Target, an exopolyphosphatase-like protein from Sulfurimonas (possibly a single domain): MIAFNDIDNAKHIVIRTDANSFANANALYSYILSKHKKVSLVITQKIDARVLFLPWYAKQRESLPASADLIIEAQPDTIALFDTLKKNDITINQKMATALFAGLLEFTEGFLNDTCNGTAFAVASELIELKAEYLTCKEFLQKRESLALFRLKSLMYKNMVQSSNAQIVNMYISDEDLKCSGATQKDVQKVLKEVLKIVHVKEVRLYKSDDNNKILKSIKEI

Starting binder, a nanobody numbered sequentially along its chain: QVKLEESGGGSVQTGGSLRLTCAASGRTSRIREMGWFRQAPGKEREFVSGIKLSDGSTGYADSVKGRFTISRDNAKNTVDLQMNSLKPEDTAIYYCAAVKLLPGTEYIFYKVYWGQGTQVTVSS

Co-folded model of the target and the binder:
């Protein structure tokens, strides 16, 4: 439950968010504005330009404003946020619906991960009926990828090596690979998850090739 | 419910050093972050530095990186700002801020508390 008394009593509300919760923070921003309250959007991580279409993207800032008296920490679970808004009889306008649809796509990884269930599809359907710009969300979040990501894939796929009867894929990255590709750590995570889709692969291990092959992370099949 | 008291302000010449301390008192359980803001005459209050009390991670405004260091003393409920290589443009009222976690429901809410401020003056 959102604490409405705390919102009503606040003079300047800050919505604080990481990259994973940014779309949900945009929906909250629209809601707080509808309450005629001063609102600011504070980021804790760099926000990918692929979400530039969100209505409050340009309002992001890195530091807490001096007049802030309440902080709401945005969460990545869009299904829980939608349920909370509905249970409190909050009207979801088109800007909110668009932001929630974007958040749902990120939370479910395009309806592919284990957070996706019948409820996720019901929420998506209702957001579309609320006139969410869902084709825009899909275009920017699912259909298009950066050139940097494609360059990173080329560098990382080139040197990957299977082990343990093909159940493990070993992948390698250097600081130069990140520099040459222009990719981010989020892009690296996308490559690892994509390789985990290979049939019979149970684990993907990432090594630092310019630091004596120091292990950086390992991800496993859920 | 949370009271913040700043100390350590004063006058210093360019290139000098000062150490500010912010002491939190009252219902201080659940304070998760503390930090410093400053306000020069005729300007808006701006972020200077912050520290997360859970893991000690720190943040700094670009204008103070390499010169200022924020640290904490969990035993005393204090946060210090060591200010080195001070410049006239660092002249301001410095405010302590604390971010306290409110009892949770489905979303995480924090209340922000501010101190009264302490004057720092850097003369040429």
């Amino acid at each position: 439950m959102i604490a409405f008394n705390d919102i009503d009593n606040a003079k300047h509300i800050v919505i604080r968010t990481d990259a994973n919760s940014f779309a949900n923070a945009n929906a909250l921003y629209s809601y707080i504005l509808s309450k005629h309250k001063k609102v600011s959007l504070v980021i804790t991580q760099k926000i990918d330009a692929r979400v530039l279409f969100l209505p409050w993207y340009a309002k992001q800032r890195e530091s807490l404003p001096a007049s802030a008296d309440l902080i709401i920490e945005a969460q990545p679970d869009t299904i829980a946020l939608f349920d909370t808004l509905k249970k409190n009889d909050i009207t979801i306008n088109q800007k909110m619906a668009t932001a929630l649809f974007a958040g749902l796509l990120e939370f479910t990884e395009g309806f592919l991960n284990d957070t996706c269930n019948g409820t996720a599809f019901a929420v998506a359907s209702e957001l579309i009926e609320l006139k969410a710009e869902y084709l825009t969300c899909k275009e920017f979040l699912q259909k298009r990828e950066s050139l940097a990501l494609f360059r990173l894939k080329s560098l990382m796929y080139k040197n990957m090596v299977q082990s343990s009867n093909a159940q493990i894929v070993n992948m390698y990255i250097s600081d130069e690979d990140l520099k040459c590709s222009g990719a981010t750590q989020k892009d690296v995570q996308k490559v690892l998850k994509e390789v985990l889709k290979i049939v019979h692969v149970k684990e993907v291990r990432l090594y630092k090739s310019d630091d004596n092959n120091k292990i950086l992370k390992s991800i496993k099949e859920i | 419910q949370v009271k913040l008291e700043e100390s350590g302000g004063g006058s210093v010449q360019t290139g000098g050093s000062l150490r500010l301390t912010c002491a939190a008192s009252g219902r201080t359980s659940r304070i998760r972050e503390m930090g410093w803001f400053r306000q020069a005459p005729g300007k808006e209050r701006e972020f200077v530095s912050g520290i997360k009390l859970s893991d000690g991670s720190t943040g700094y405004a670009d204008s103070v990186k390499g010169r200022f260091t924020i640290s904490r003393d969990n035993a005393k409920n204090t946060v210090d700002l060591q200010m080195n290589s001070l410049k006239p443009e660092d002249t301001a009222i410095y405010y302590c801020a604390a971010v306290k976690l409110l009892p949770g429901t489905e979303y995480i809410f924090y209340k922000v508390y501010w101190g009264q401020g302490t004057q720092v003056t850097v003369s040429s």

The site centers on the target's L70–E73 strand, flanked by helices and loops. The binder's CDR3 pairs with it backbone to backbone: I108 with target E73, Y110 with I71, and V112 with the preceding loop residue D69. Binder Y107 and F109 lie against mostly hydrophobic side chains, framework residues cover the target's L64–A68 loop, and CDR1 residue E33 forms a salt bridge with target R16. All structures and binding effects here come from prediction, not from experiment.

Applied to the starting binder, E106H/Y110G strongly disfavors predicted binding. Originally, E106 hydrogen-bonds to the backbone of target M1 and Y110 rests on target I71; the variant cannot be placed reliably. Glycine removes the ring and loosens a paired strand, a plausible cause, though the two changes are not separated.

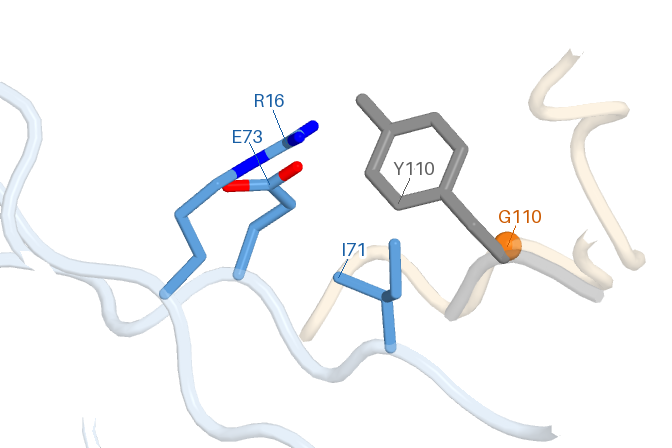
Y110G near target R16, I71 and E73, with the old side chain gray, the new one orange and target residues blue. Here and below, any dashes link polar atoms that lie close in one sampled model; the text counts only contacts that most of the models share.

Computed for F109L/K111R: tighter binding. F109 spreads across target I2, A3, D6, I7, L70 and I72, whereas leucine settles on A3 and I72. R111 grazes target D69, as lysine does, and also approaches D6. A smaller hydrophobe may fit more easily, or arginine may suit the acidic neighbors. The pair becomes the current lead.

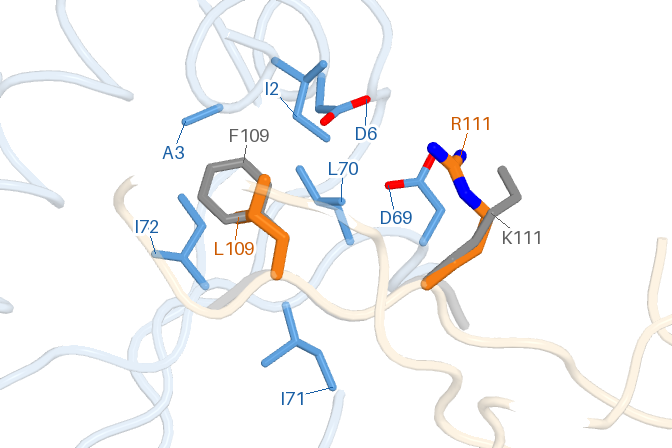
F109L/K111R with target A3, D6, D69 and I72.

Computationally, the binder carrying L109W/V112I binds far less well than the current lead. Leucine's contacts with target A3 and I72, and valine's with L64, D69 and I71, give way to an uncertain placement. Both changes add bulk along the paired strand, so crowding is a reasonable guess.

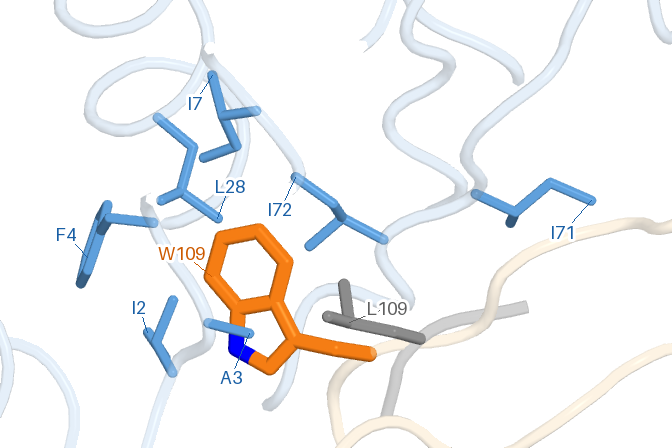
L109W among target A3, F4, I7 and I72.

In the next step, I108K/L109A disfavors predicted binding. Lysine keeps isoleucine's backbone bond and packing with target E73, but alanine only brushes A3 and I72, where leucine sits firmly. An underfilled hydrophobic patch is the likelier explanation, although lysine may contribute.

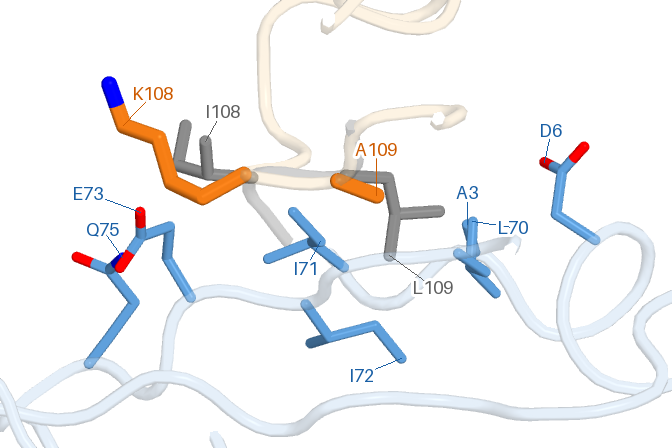
I108K/L109A with target A3, I72 and E73.

For I108R/Y110W, the computed result is much weaker binding. The original residues pair with target E73 and I71, while the variant has no dependable bound arrangement. The strand may not accommodate these larger side chains, even with an acid nearby for arginine.

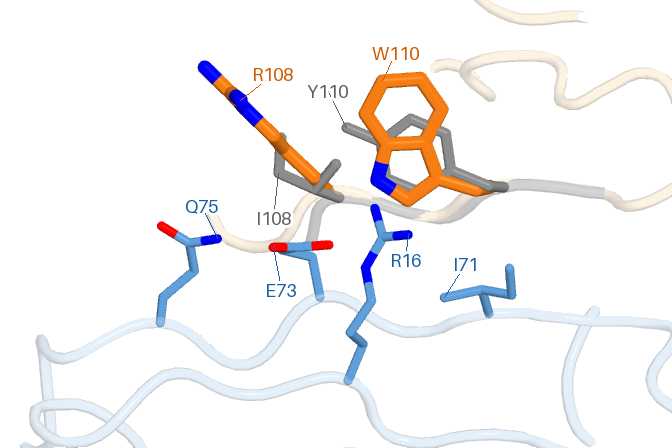
I108R/Y110W near target R16, I71, E73 and Q75.

The binder carrying Y110F is predicted to bind comparably to the current lead. Phenylalanine retains both the backbone bond and the packing with target I71, suggesting that the hydroxyl is dispensable. Binder E44 loses a salt bridge to target R61, and W114 its contact with target L64, at no evident net cost. Tyrosine stays.

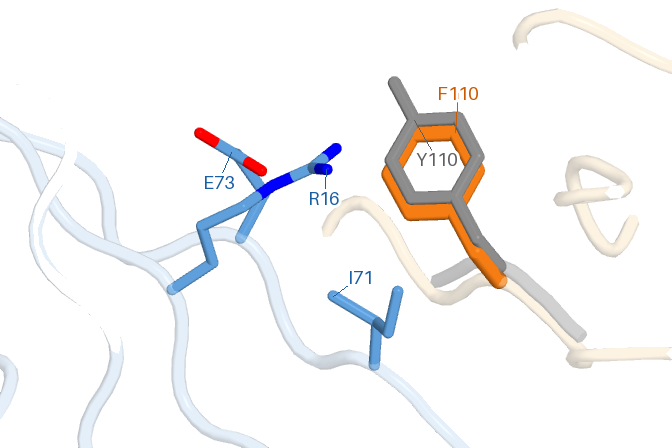
Y110F beside target R16, I71 and E73.

Applied to the current lead, G104R/L109M is binding-neutral in the model. G104 skims target I2, and arginine finds no lasting partner. Methionine keeps leucine's contacts with target A3 and I72 and adds L70, so a flexible hydrophobe of similar size appears acceptable. Neither change is kept.

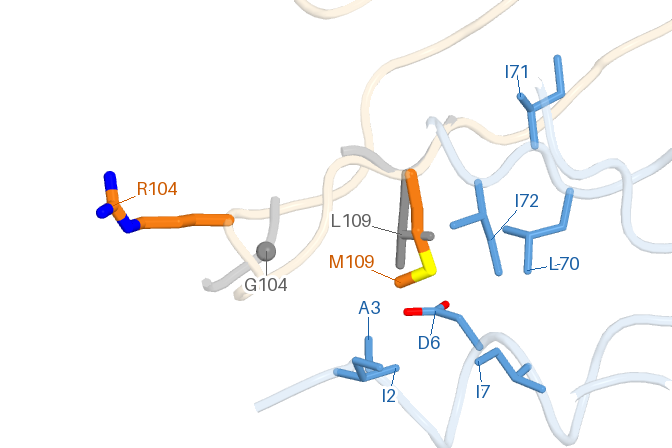
G104R/L109M with target I2, A3, L70 and I72.

Computed for M34A/L102I: stronger binding. Binder position 34, in CDR1, has no stable target contact either way. Isoleucine at 102 rests against target D6, which leucine only grazes, and binder Y107 gains a hydrogen bond to the backbone of target Q75. CDR3 may be better seated, through either change. Both enter the current lead, in which R111 now forms a salt bridge with target D6.

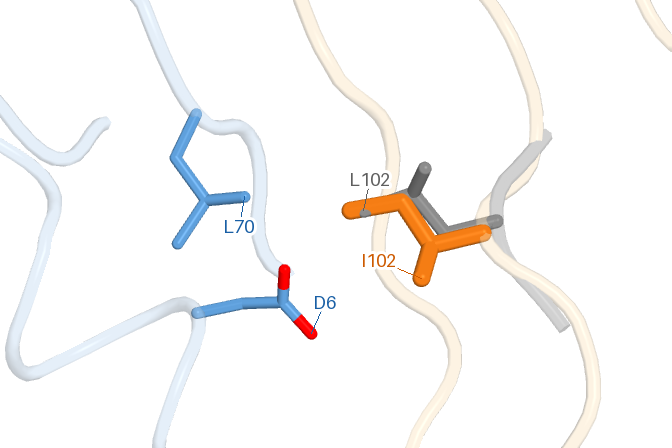
L102I next to target D6 and L70.

Computationally, Y110R/R111K compares very unfavorably with the current lead. R110 keeps the contacts with target I71 and gains a salt bridge to E73, but brings its positive charge close to target R16. K111 loses the bridge to target D6, and binder I102 and Y107 also shed contacts. Repulsion and the lost bridge plausibly outweigh the new ion pair.

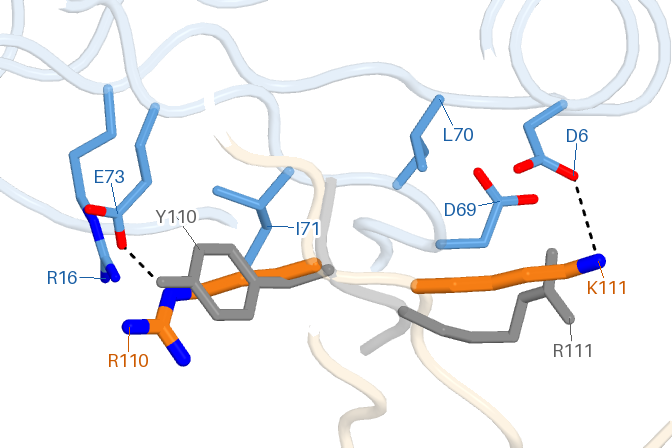
Y110R/R111K with target D6, R16, I71 and E73.

V99M/T105H leaves predicted binding about the same and is not adopted. Methionine lies on target I71 just as valine does, and position 105 trades a faint contact with target D6 for one with M1. Binder V112 shifts from target L64 toward L70, and Y107 loses its bond to target Q75. Both changed positions seem to have some latitude.

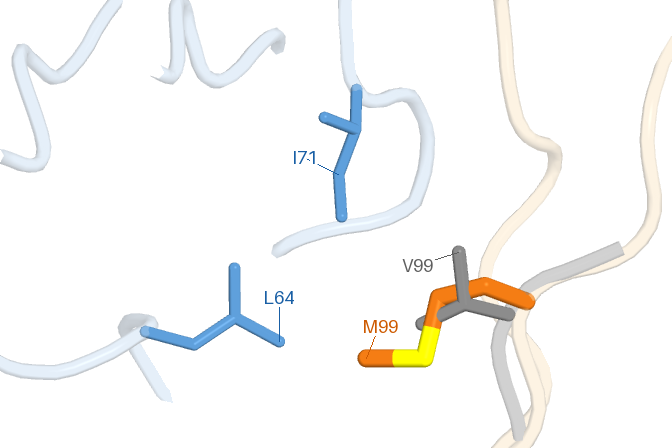
V99M near target L64 and I71.

For T105S/Y107R, computed binding is essentially unaltered, and the current lead stands. Arginine gives up tyrosine's broad contact with target L28, I72–Q75 and L81, merely brushing E73. Serine forms a backbone bond with target M1, where threonine only skims D6, and binder I108 moves toward target M1 and Q75. These gains may compensate, or tyrosine may contribute less than its footprint suggests.

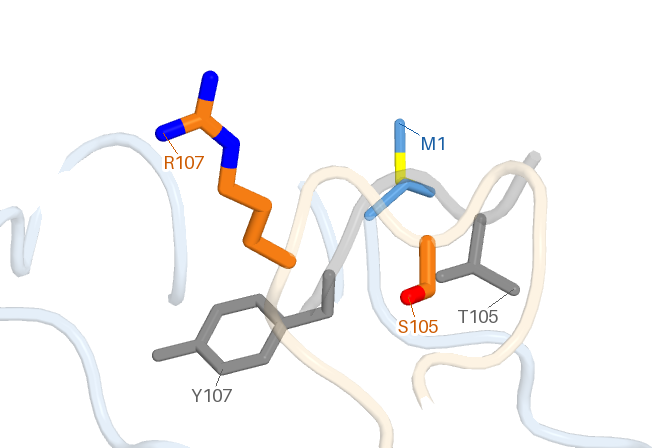
T105S/Y107R near target M1, with the old binder superimposed on the new pose.

The binder carrying I102Y/R111Y is predicted to bind far more weakly than the current lead. Both original residues engage target D6, by packing and by salt bridge, and the variant yields no trustworthy complex. The rings may crowd this spot, and tyrosine cannot replace arginine's charge.

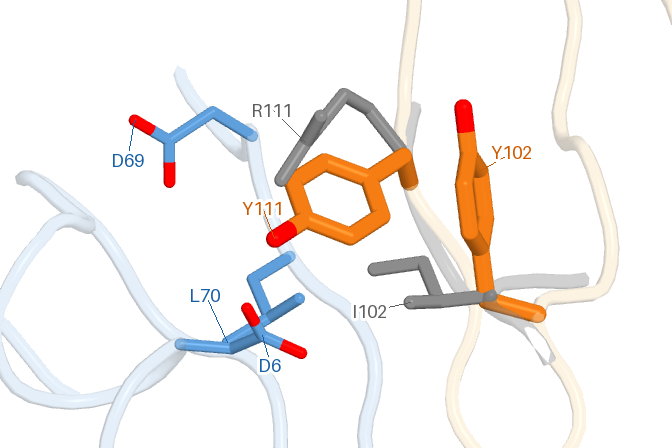
I102Y/R111Y around target D6, D69 and L70.

Applied alone, Y107L favors predicted binding and joins the current lead. Leucine leaves tyrosine's contacts, including the bond to target Q75, and nestles against F4 and T84 on the target's helices. Binder E106 also reaches target T84, and I108 reaches Q75. A compact hydrophobe apparently lets the loop settle better here.

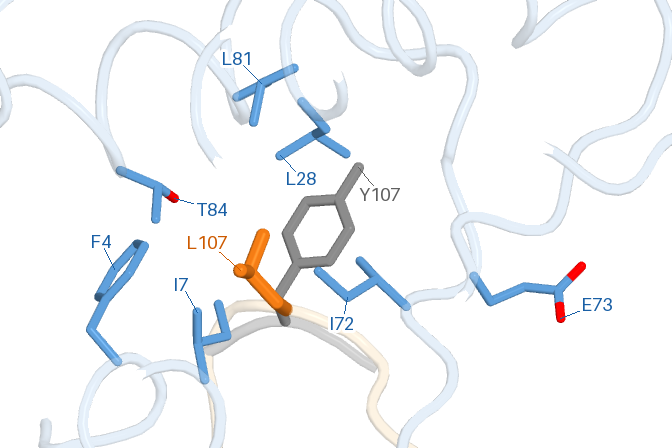
Y107L among target F4, L28, I72, L81 and T84.

Computed for E33L/L109I: much weaker binding. Leucine at 33 loses the salt bridge to target R16 and touches nothing steadily. I109 keeps target A3 and I72, exchanging D6 for I7 and L70, while binder F37 loses its contact with target L64 and W114 its bond to target A66. The missing bridge is the main suspect, though isoleucine's branching could also shift the pose.

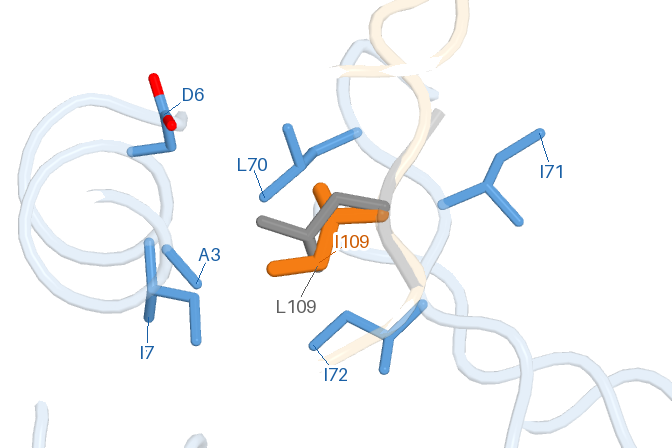
L109I with target A3, D6, I7, L70 and I72.

Computationally, L107I/Y110F binds on a par with the current lead and is not kept. Isoleucine lies against target A3 and I72 instead of F4 and T84, while phenylalanine preserves the contacts with target I71 and adds E73. Position 107 seems able to use either hydrophobic surface.

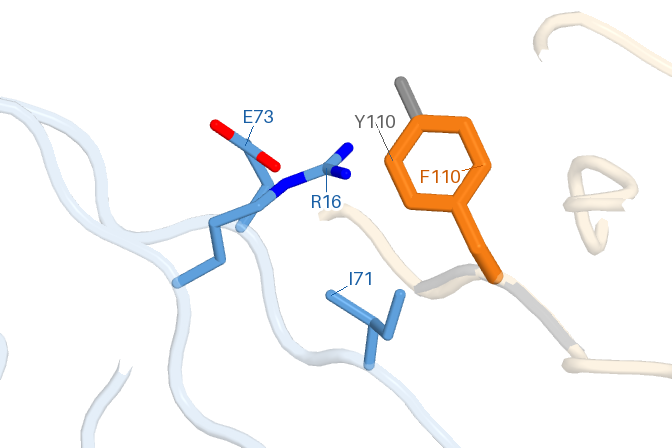
Y110F alongside target R16, I71 and E73.

The best design overall carries M34A/L102I/Y107L/F109L/K111R. It has a confidently modelled interface and is predicted to bind far better than the start.

Its sequence: QVKLEESGGGSVQTGGSLRLTCAASGRTSRIREAGWFRQAPGKEREFVSGIKLSDGSTGYADSVKGRFTISRDNAKNTVDLQMNSLKPEDTAIYYCAAVKLIPGTELILYRVYWGQGTQVTVSS

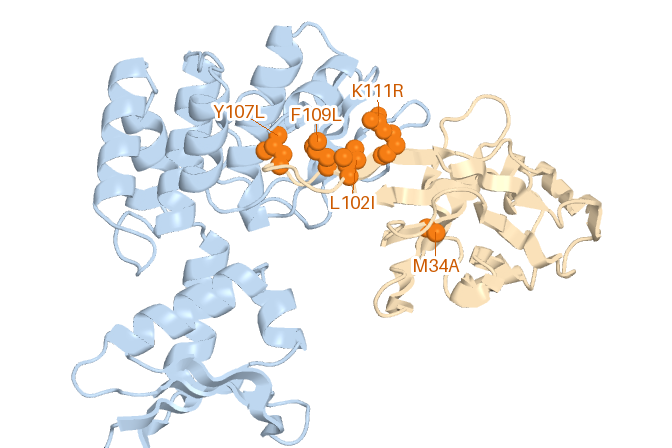
The whole final complex, target pale blue and binder pale orange, with side chains that differ from the start as orange spheres.

The predictions favor a binder whose I108, Y110 and V112 pair with the backbone of target E73, I71 and D69, while framework F37, R45 and W114 cover the target's L64–A68 loop. Binder position 109 suits a medium hydrophobe, leucine or methionine, against target A3 and I72. At 107, leucine improves on tyrosine, the only gain traced to a single change, and isoleucine appears comparable. Position 110 suits tyrosine or phenylalanine over target I71. The favored charges are binder E33 opposite target R16 and binder R111 opposite target D6, with I102 alongside.

The predictions argue against tryptophan at 109 or 110, alanine at 109, glycine at 110, a positive charge beside target R16, tyrosines at 102 and 111, and loss of either favored salt bridge. Each warning comes from paired changes, so the individual blame remains an inference.